# Recognizing an acidic patch on a winged helix-turn-helix regulator

A glutamate at the end of a helix lay at the heart of this site, bordered by a short loop, several nonpolar side chains and further acidic residues. It belonged to a winged helix-turn-helix transcriptional regulator from an Anaerolineae bacterium, and the binder was an antibody Fv.

Target sequence: MEDLSHSDAERQADIFSVLSNPKRILILRALAEGELSVGDVAQMVDISMQNASHHLRLMKDKGILIRHRKGQSIFYQIAAPEIVAGILEMDPDPAELKDE

Starting design: VH: EVQLQESGPSLVKPSQTLSLTCSVTGDSVGYGAWSWIRKFPGNKLEYMGYIRRAGIINYHPSLKSRISITRDTSKNQYYLQLNSVTTEDTATYYCARQNKGYWGQGTSVTVSS VL: DIVLTQSPATLSVTPGDSVSLSCRASQSVNKALHWYQQKSHESPRLLIKYASILQSGIPSRFSGSGSGTDFTLSINSVETEDFGMYFCQQFFDSVITFGGGTKLEIK

Computed backbone of the complex, before any changes:
């Protein structure tokens, strides 16, 4: 309790800033079942390729996701599942329900 | 409570198409990833593939030329079709909703003349 | 393909023992690894997600650890209901694979 570091607080704030956006929550839920390409994420969350790419890059830069290239495609997956465990345990996301 | 149940033939001749149905109650096949997994004699498991929302498909590369996974949300069912089977396709086939830990009981399929 | 090698192939123990099962990947899978239990004549049961997250409804005597290439499933104080096969599964890339399994059997 006495050994809280300022850098730990900044890290936690970064994580919360990622989680404070509903589209990024939906992206996390989609990735809970394995890696997806940027195009797959765009389809799953019903957003443009540009918007999906923006969110994915932001989440990667904050350490929530990692990415790797497979052929001509870039895939993303969850890097630190313990940090977002509560989101990963939630039922199917509202976007899947609303898009119907 | 979520239940998955496989159905289909227990015997298929070589070169024919294996067709299996997974009937689901308690959850919708229109949401999430719905998988087919098989277990060979000798306890080896193979992930065959899944279907997700928006028709997103993931097939094991060794099966890509002969596998098809489809679904019918009105019947709350999803399907496996495996073309040109050989005796090496003899296995117990499971349908599964893996991230929630739901599996069917499995159906034994033998490929033999 | 990412190969998962499980060891030992068979582990014989007495109820009450604590055990660890190993899963090694041929290349890094980060934390994209699940653990399953399969008892005779039953379907697989999901135990651990993402290497360390205990699935809802699974007893707390089960735990998982590891990242990258080396993963461990631990059972603290094995109970008679725990005997059976244990499989690891990676989903780091689109070619999802299982390990060969470890049989946990009564001594």
């Amino acid at each position: 309790m006495e050994d809280l570091s300022h850098s730990d607080a900044e890290r936690q704030a970064d994580i919360f800033s990622v989680l404070s956006n509903p589209k990024r929550i939906l992206i996390l839920r989609a990735l809970a079942e394995g890696e997806l390409s940027v195009g797959d994420v765009a389809q799953m969350v019903d957003i443009s390729m540009q918007n999906a790419s923006h969110h994915l890059r932001l989440m990667k830069d904050k350490g929530i996701l990692i990415r790797h290239r497979k052929g001509q495609s870039i895939f993303y997956q969850i890097a630190a599942p313990e940090i977002v465990a509560g989101i990963l345990e939630m039922d199917p996301d509202p976007a899947e329900l609303k898009d119907e | 409570e979520v239940q998955l149940q496989e159905s289909g033939p227990s015997l298929v001749k070589p070169s024919q198409t294996l067709s299996l149905t997974c009937s689901v109650t308690g959850d919708s096949v229109g949401y999430g990833a719905w998988s087919w997994i098989r277990k060979f004699p000798g306890n080896k498991l193979e992930y065959m593939g899944y279907i997700r929302r928006a028709g997103i498909i993931n097939y094991h590369p060794s099966l890509k030329s002969r596998i098809s996974i489809t679904r019918d949300t009105s019947k709350n069912q999803y399907y496996l079709q495996l073309n040109s089977v050989t005796t090496e396709d003899t296995a117990t086939y499971y349908c599964a909703r893996q991230n929630k830990g739901y599996w069917g009981q499995g159906t034994s399929v033998t490929v033999s003349s | 393909d990412i190969v998962l090698t499980q060891s030992p192939a068979t582990l014989s123990v007495t109820p009450g023992d604590s055990v660890s099962l190993s899963c090694r990947a041929s290349q890094s899978v980060n934390k994209a690894l699940h653990w399953y239990q399969q008892k005779s004549h039953e379907s697989p049961r999901l135990l651990i997600k993402y290497a360390s997250i205990l699935q809802s409804g699974i007893p707390s005597r089960f735990s998982g650890s590891g990242s990258g290439t080396d993963f461990t499933l631990s059972i603290n104080s094995v109970e008679t209901e725990d005997f059976g096969m244990y499989f690891c599964q990676q989903f780091f890339d689109s070619v999802i694979t299982f390990g060969g399994g470890t049989k946990l059997e009564i001594k």

Structures and outcomes were computed, not measured, with changes in binding reflecting how a predictive model rated each variant's interface. Numbering runs sequentially along each chain, without an antibody numbering scheme. Binder residues are marked VH or VL, and unmarked residues belong to the target.

At the start, that glutamate, E33, formed a salt bridge with VH R97 and lay against VH A33, VH R52 and VH N99. CDR-H2 covered the surface around M44, while VL reached across Q77, P81, E82 and E89. Each new design was made from the best so far, the incumbent, and compared with it.

## 1. VH Y50F and VL F92T

The design combining VH Y50F and VL F92T scored far below the incumbent. In CDR-L3, VL F92 had rested on Q77 and hydrogen-bonded to it through its own backbone, whereas VH Y50 in CDR-H2 had only grazed E35 and L36. The variant could not be placed reliably on the target. Threonine may have been too small to replace the ring, but the lost tyrosine hydroxyl could also have mattered.

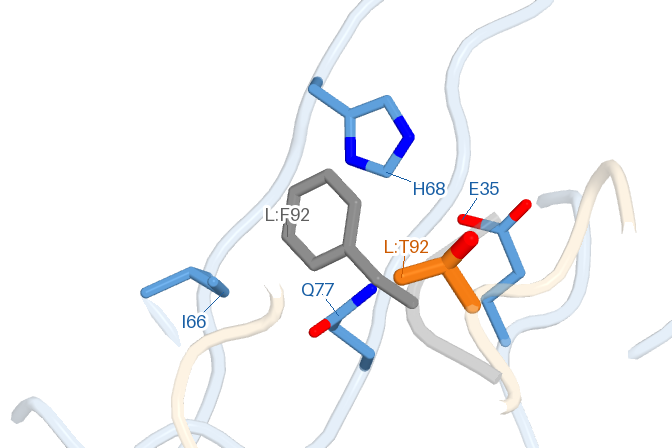
VL F92T, laid onto the earlier pose near E35, I66, H68 and Q77, with the old side chain gray, the new one orange and target residues blue. Dashes in these pictures mark polar contacts in a single prediction; the discussion ignores those that don't recur across predictions.

## 2. VL N30M and VL F92L

With VL N30M and VL F92L, the design fell far below the incumbent. VL N30 in CDR-L1 had made only glancing contact with I66 and Q77, and no dependable binding geometry emerged after the change. Leucine preserved the hydrophobicity of VL F92 but not its flat face, which suggested that shape mattered beside Q77, although the methionine's effect could not be separated.

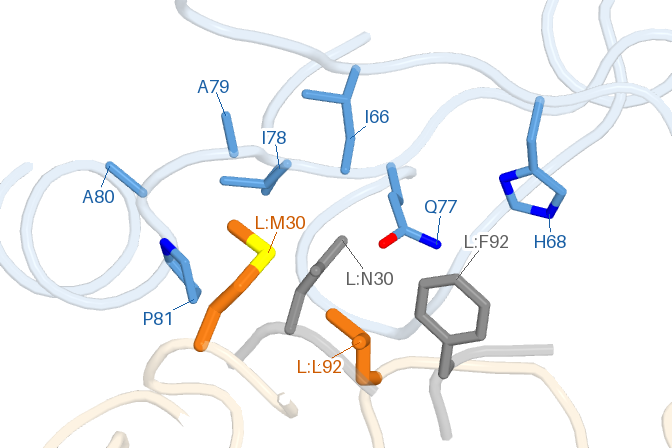
VL N30M and VL F92L near I66, H68 and the stretch from Q77 to P81.

## 3. VL K49N and VL F91S

VL K49N together with VL F91S scored far below the incumbent. The framework residue VL K49 had formed a salt bridge with E89, and VL F91 in CDR-L3 had covered G34, where the absence of a side chain lets a ring approach the backbone. The mutations removed both the charge and the ring, and the model found no convincing arrangement. Either loss might have been responsible.

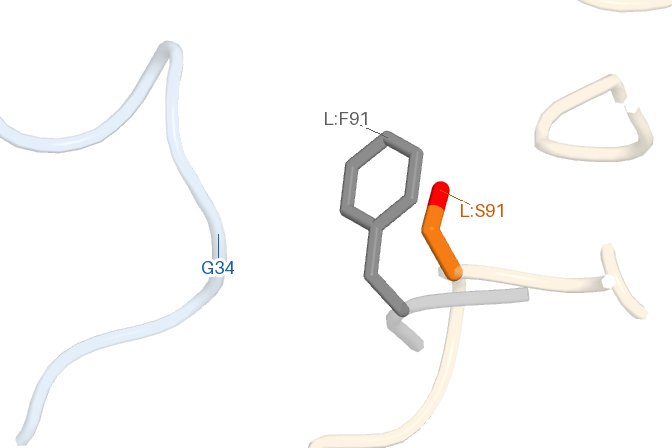
VL F91S beside G34.

## 4. VH G30A and VH N99Y

VH G30A and VH N99Y scored far above the incumbent, and both were carried forward. VH position 30 in CDR-H1 made no consistent target contact before or after. In CDR-H3, VH N99 had touched E33 and hydrogen-bonded to the backbone of A32. Tyrosine gave up that bond but lay against A32, E33 and L88 and hydrogen-bonded to E89, while VL Y50 lost contact with L88. The longer reach plausibly helped, though the alanine might also have steadied its own loop.

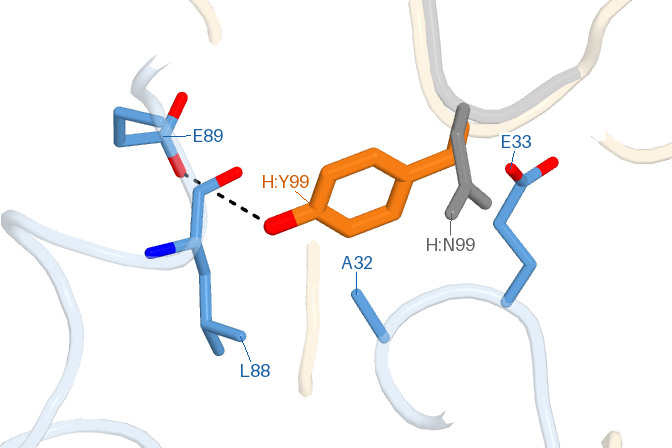
VH N99Y among A32, E33, L88 and E89.

## 5. VL F92Y

The single mutation VL F92Y scored below the incumbent. Like phenylalanine, tyrosine lay against H68 and Q77 and made the backbone hydrogen bond to Q77. Elsewhere, VH A33 lost its backbone hydrogen bond to E33, while VH R52 gained contact with E33 and a bond to the G34 backbone. These mixed shifts did not clearly explain the cost of an added hydroxyl.

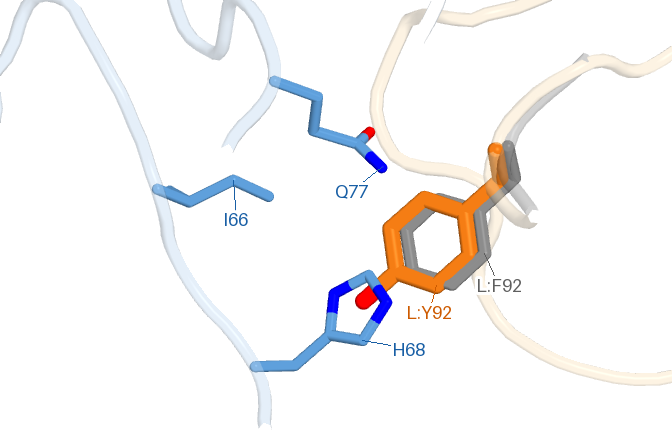
VL F92Y beside I66, H68 and Q77.

## 6. VH R53H

VH R53H alone scored above the incumbent and was retained. Arginine at this CDR-H2 position had hydrogen-bonded to the backbone of M44. Histidine kept that bond and also nestled against the methionine. Its neighbours gained too: VH A54 reached M44, and VH R52 added contact with E33 and a hydrogen bond to its backbone. The compact ring seemed to let the loop sit more closely on the target.

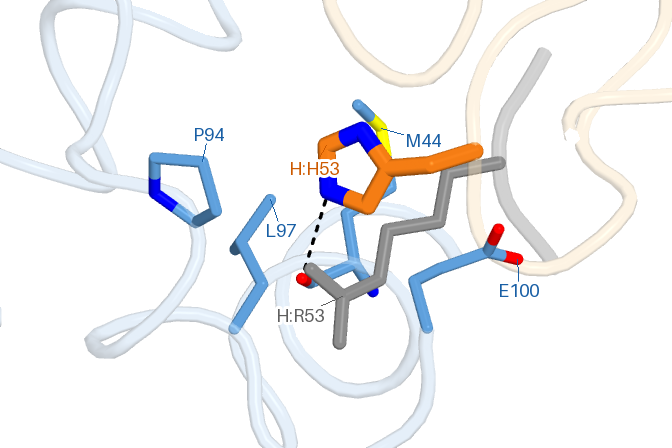
VH R53H with M44, P94, L97 and E100.

## 7. VH Y99F and VL F91S

Pairing VH Y99F with VL F91S put the design far below the incumbent. Phenylalanine stayed against A32 and E33 but no longer reached L88 or E89, and lacked the hydroxyl to bond with the latter. Serine only brushed G34 and E35, leaving little of the cover that VL F91 had given G34. VL D93 gained a salt bridge with K70 but also approached the similarly charged E35. Both mutations shed contacts, so neither could be blamed alone.

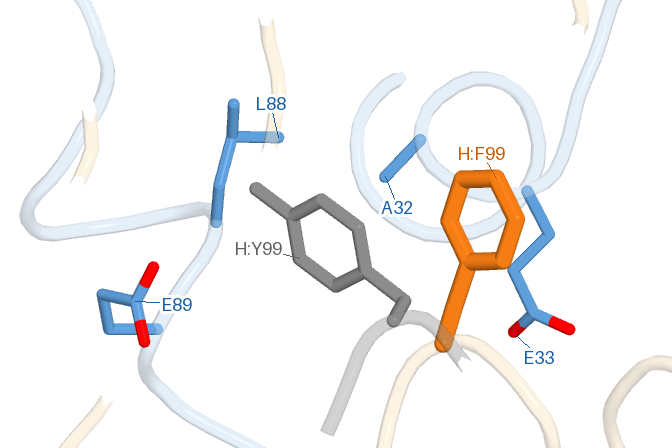
VH Y99F among A32, E33, L88 and E89.

## 8. VH G32A and VH R52H

VH G32A with VH R52H scored about level with the incumbent, which stayed. Histidine preserved the arginine's hydrogen bond to the A30 backbone and its contact with M44, but gave up E33 and L36. The alanine lost the glycine's faint touch on E33. That glutamate also lost its salt bridge with VH R97 and its bond from VH A33, while gaining one from the VH Y99 backbone. This new bond and the histidine's packing against A30 may have compensated.

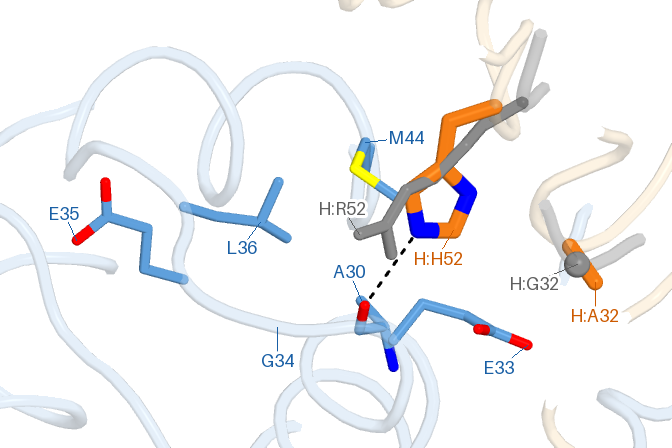
VH R52H and VH G32A near A30, E33, L36 and M44.

## 9. VH Y31H and VH Y50H

The mutations VH Y31H and VH Y50H left the design roughly even with the incumbent and were not kept. VH Y31 in CDR-H1 had leaned on P92, P94 and L97 in the target's C-terminal tail, and VH Y50 had skimmed L36. Neither histidine held a lasting contact, suggesting that these peripheral interactions contributed little.

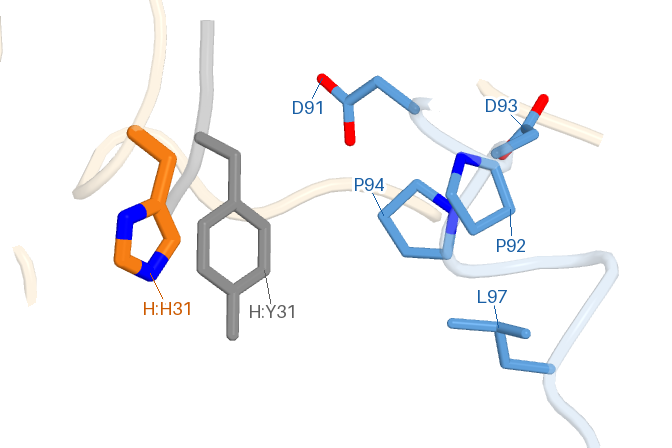
VH Y31H near D91, P92, D93, P94 and L97.

## 10. VL Y50V and VL I53H

A design carrying VL Y50V and VL I53H scored far below the incumbent. VL Y50 in CDR-L2 had hydrogen-bonded to the backbones of L31 and A32 while fitting against A32, I78 and P81, and VL I53 had also touched P81. The variant's placement was uncertain. Valine offered neither the ring nor the hydroxyl, a likely cost, although a polar histidine beside P81 could have added to it.

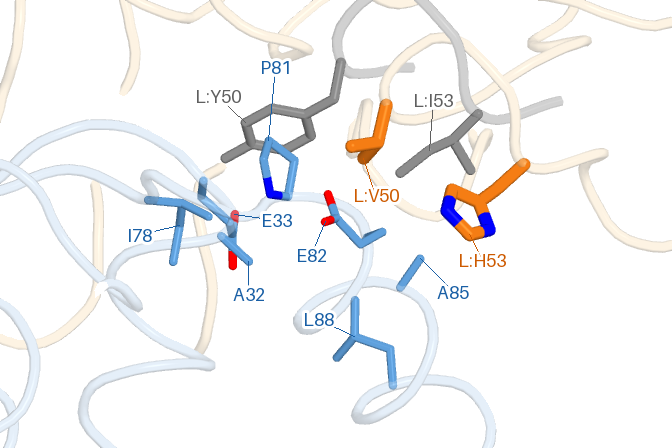
VL Y50V and VL I53H near A32, I78, P81 and L88.

## 11. VH D27S and VH Y99R

VH D27S and VH Y99R together came in far below the incumbent. In CDR-H1, serine removed a negative charge near D91 and hydrogen-bonded to D93. Arginine formed salt bridges with E33 and D91 and a bond to the L88 backbone, but lost the tyrosine's packing on L88 and its hold on E89. VL Y50 also lost its L31 bond and A32 packing, and VH A54 left M44. Better charge pairing apparently did not offset a poorer fit.

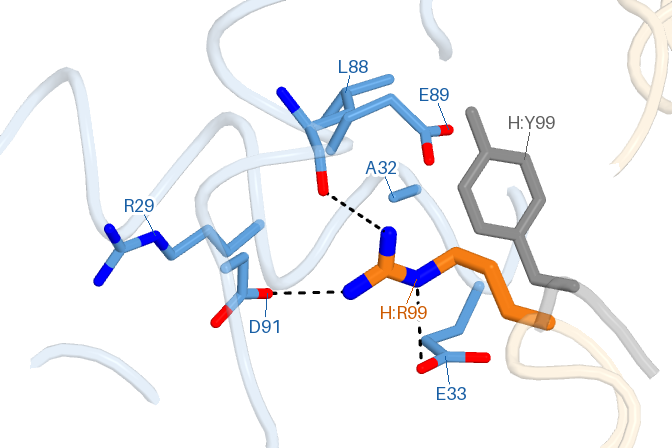
VH Y99R among A32, E33, L88, E89 and D91.

## 12. VH Y31L and VH A54M

With VH Y31L and VH A54M, the score dropped far below the incumbent's. Leucine retained L97 but lost P92 and P94. Methionine touched Q43 and M44 just as alanine had, while VH R52 lost its bond to the E33 backbone. Since the tail contacts had seemed dispensable in design 9, crowding of CDR-H2 by methionine was a reasonable but unproven explanation.

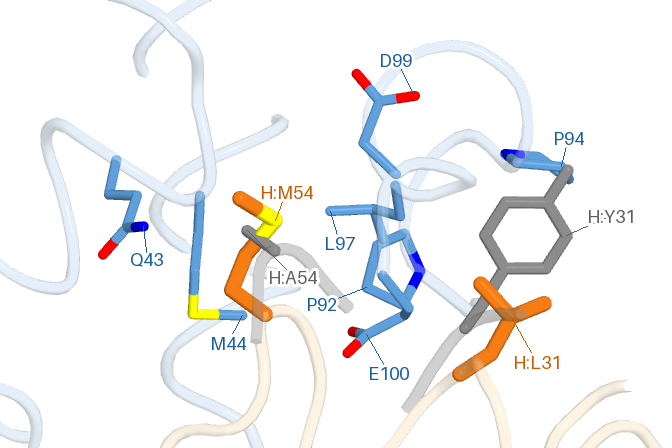
VH A54M and VH Y31L with Q43, M44, P92, P94 and L97.

## 13. VH Y31H and VH Y99R

VH Y31H combined with VH Y99R scored far below the incumbent. Histidine scarcely reached P94, and arginine again traded the E89 bond for salt bridges with E33 and D91. VH A33 and VH R52 lost their hydrogen bonds with E33, and VH A54 lost M44. Because VH Y31H had been tolerated in design 9, the arginine was the likelier cause, perhaps by unsettling the surrounding contacts.

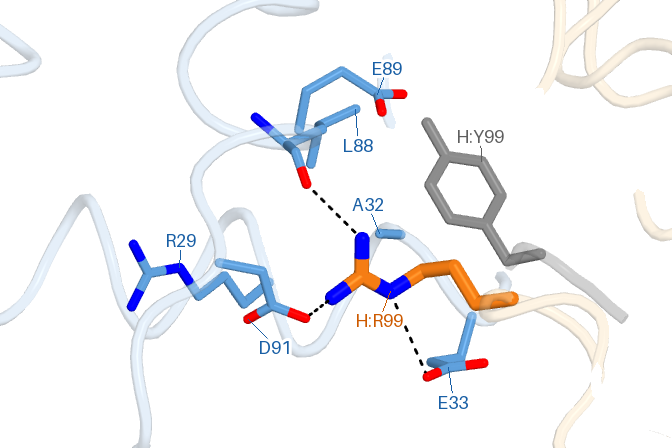
VH Y99R with R29, E33, L88, E89 and D91.

## 14. VL I53M

VL I53M scored about the same as the incumbent and was not adopted. Methionine maintained the isoleucine's contact with P81 and extended to A85. This part of CDR-L2 evidently had room for a longer nonpolar side chain, but the added contact brought no clear predicted benefit.

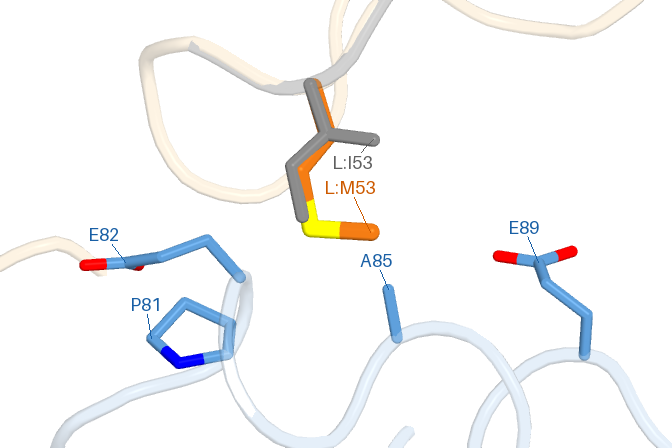
VL I53M beside P81, E82, A85 and E89.

## 15. VH Y99I and VL I96W

The design with VH Y99I and VL I96W scored above the incumbent and replaced it. Isoleucine touched only E33, surrendering the tyrosine's contacts with A32, L88 and E89, and VH K100 lost a salt bridge with D91. In CDR-L3, VL I96 had made no consistent target contact, and tryptophan only just reached E33 and G34. The contacts did not explain the gain. The large indole may have filled space between the VH and VL loops, but neither mutation was tested alone.

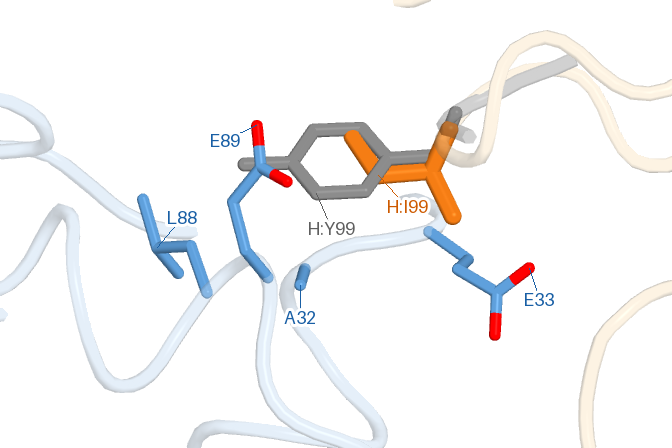
VH Y99I with A32, E33, L88 and E89.

## 16. VL Y50H

On its own, VL Y50H scored below the incumbent. Histidine kept the hydrogen bond to the A32 backbone and the packing against A32 and P81, but lost the bond to L31 and the contacts with I78 and L88. The smaller, more polar ring apparently could not span both the helix end and the adjoining hydrophobic surface.

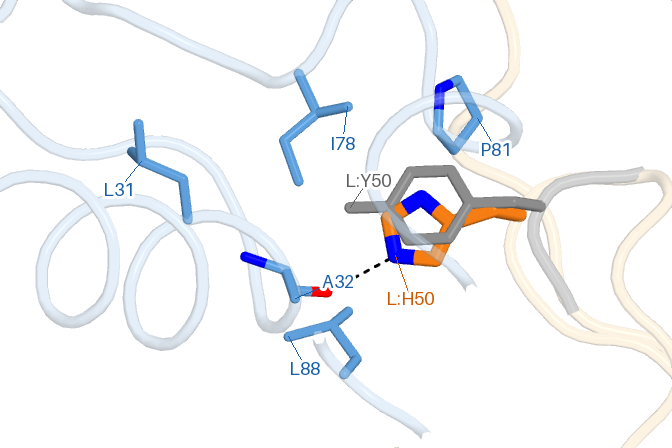
VL Y50H among L31, A32, I78, P81 and L88.

## 17. VH R52Y and VL K49R

VH R52Y with VL K49R scored far below the incumbent. VL R49 preserved the salt bridge with E89. Tyrosine still touched E33 and L36 but lost M44 and the hydrogen bonds that VH R52 had made to the backbones of A30, E33 and G34. VH H53 also lost its bond to M44, and VL S94 a bond to E35. New contacts from VH A54 to Q43 and VL F91 to G34 did not compensate. The disrupted backbone bonding was the more plausible cause, though it was not isolated.

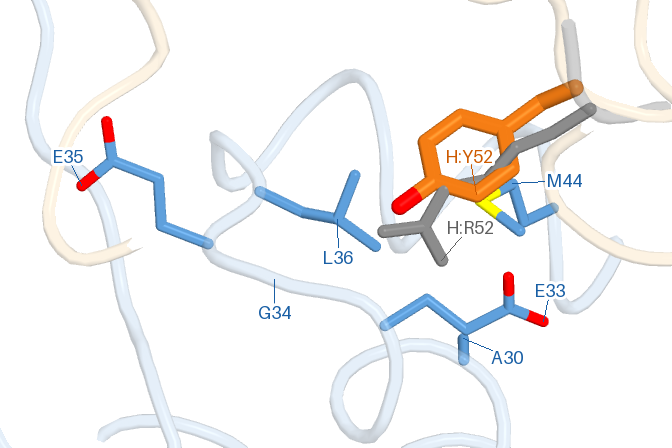
VH R52Y near A30, E33, G34, L36 and M44.

## What the predictions favored

Design 15 was the best overall, scoring far above the start with a confidently predicted interface. It carried VH G30A, VH R53H, VH N99I (by way of tyrosine) and VL I96W.

Final design: VH: EVQLQESGPSLVKPSQTLSLTCSVTGDSVAYGAWSWIRKFPGNKLEYMGYIRHAGIINYHPSLKSRISITRDTSKNQYYLQLNSVTTEDTATYYCARQIKGYWGQGTSVTVSS VL: DIVLTQSPATLSVTPGDSVSLSCRASQSVNKALHWYQQKSHESPRLLIKYASILQSGIPSRFSGSGSGTDFTLSINSVETEDFGMYFCQQFFDSVWTFGGGTKLEIK

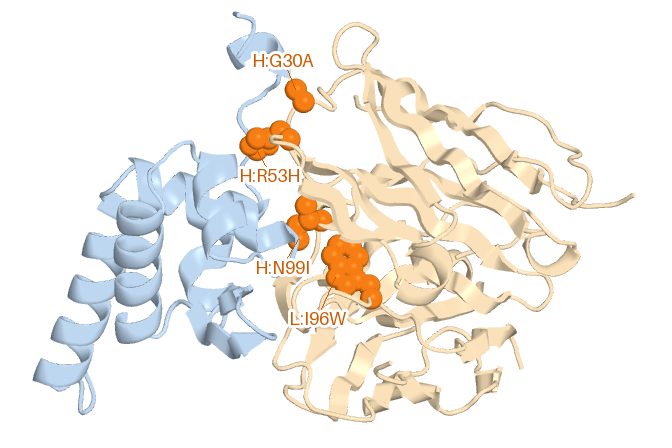
The whole final complex, with the target pale blue, the binder pale orange and side chains that differ from the start as orange spheres.

The predictions favored hydrogen bonds to the exposed backbone from A30 to G34, supported by close packing. Tyrosine at VL 50 supplied both, as did arginine at VH 52, where histidine was tolerated in one pairing. Around M44, the preferred side chains were compact: histidine at VH 53, the only improvement traced to a single mutation, and probably alanine at VH 54. Phenylalanine fared best at VL 92 beside Q77 and appeared worth keeping at VL 91. At VH 99, tyrosine or isoleucine served, the latter alongside tryptophan at VL 96.

The best design retained salt bridges from VH R97 to E33, VL K31 to E82 and VL K49 to E89, yet extra positive charge at VH 99 was disfavored in both designs that carried it. The predictions also argued against shrinking the rings at VL 50, VL 91 and VL 92, and against tyrosine at VH 52 or methionine at VH 54, though most of that evidence came from paired mutations. On this acidic surface, they favored preserving fit and backbone hydrogen bonds over adding salt bridges.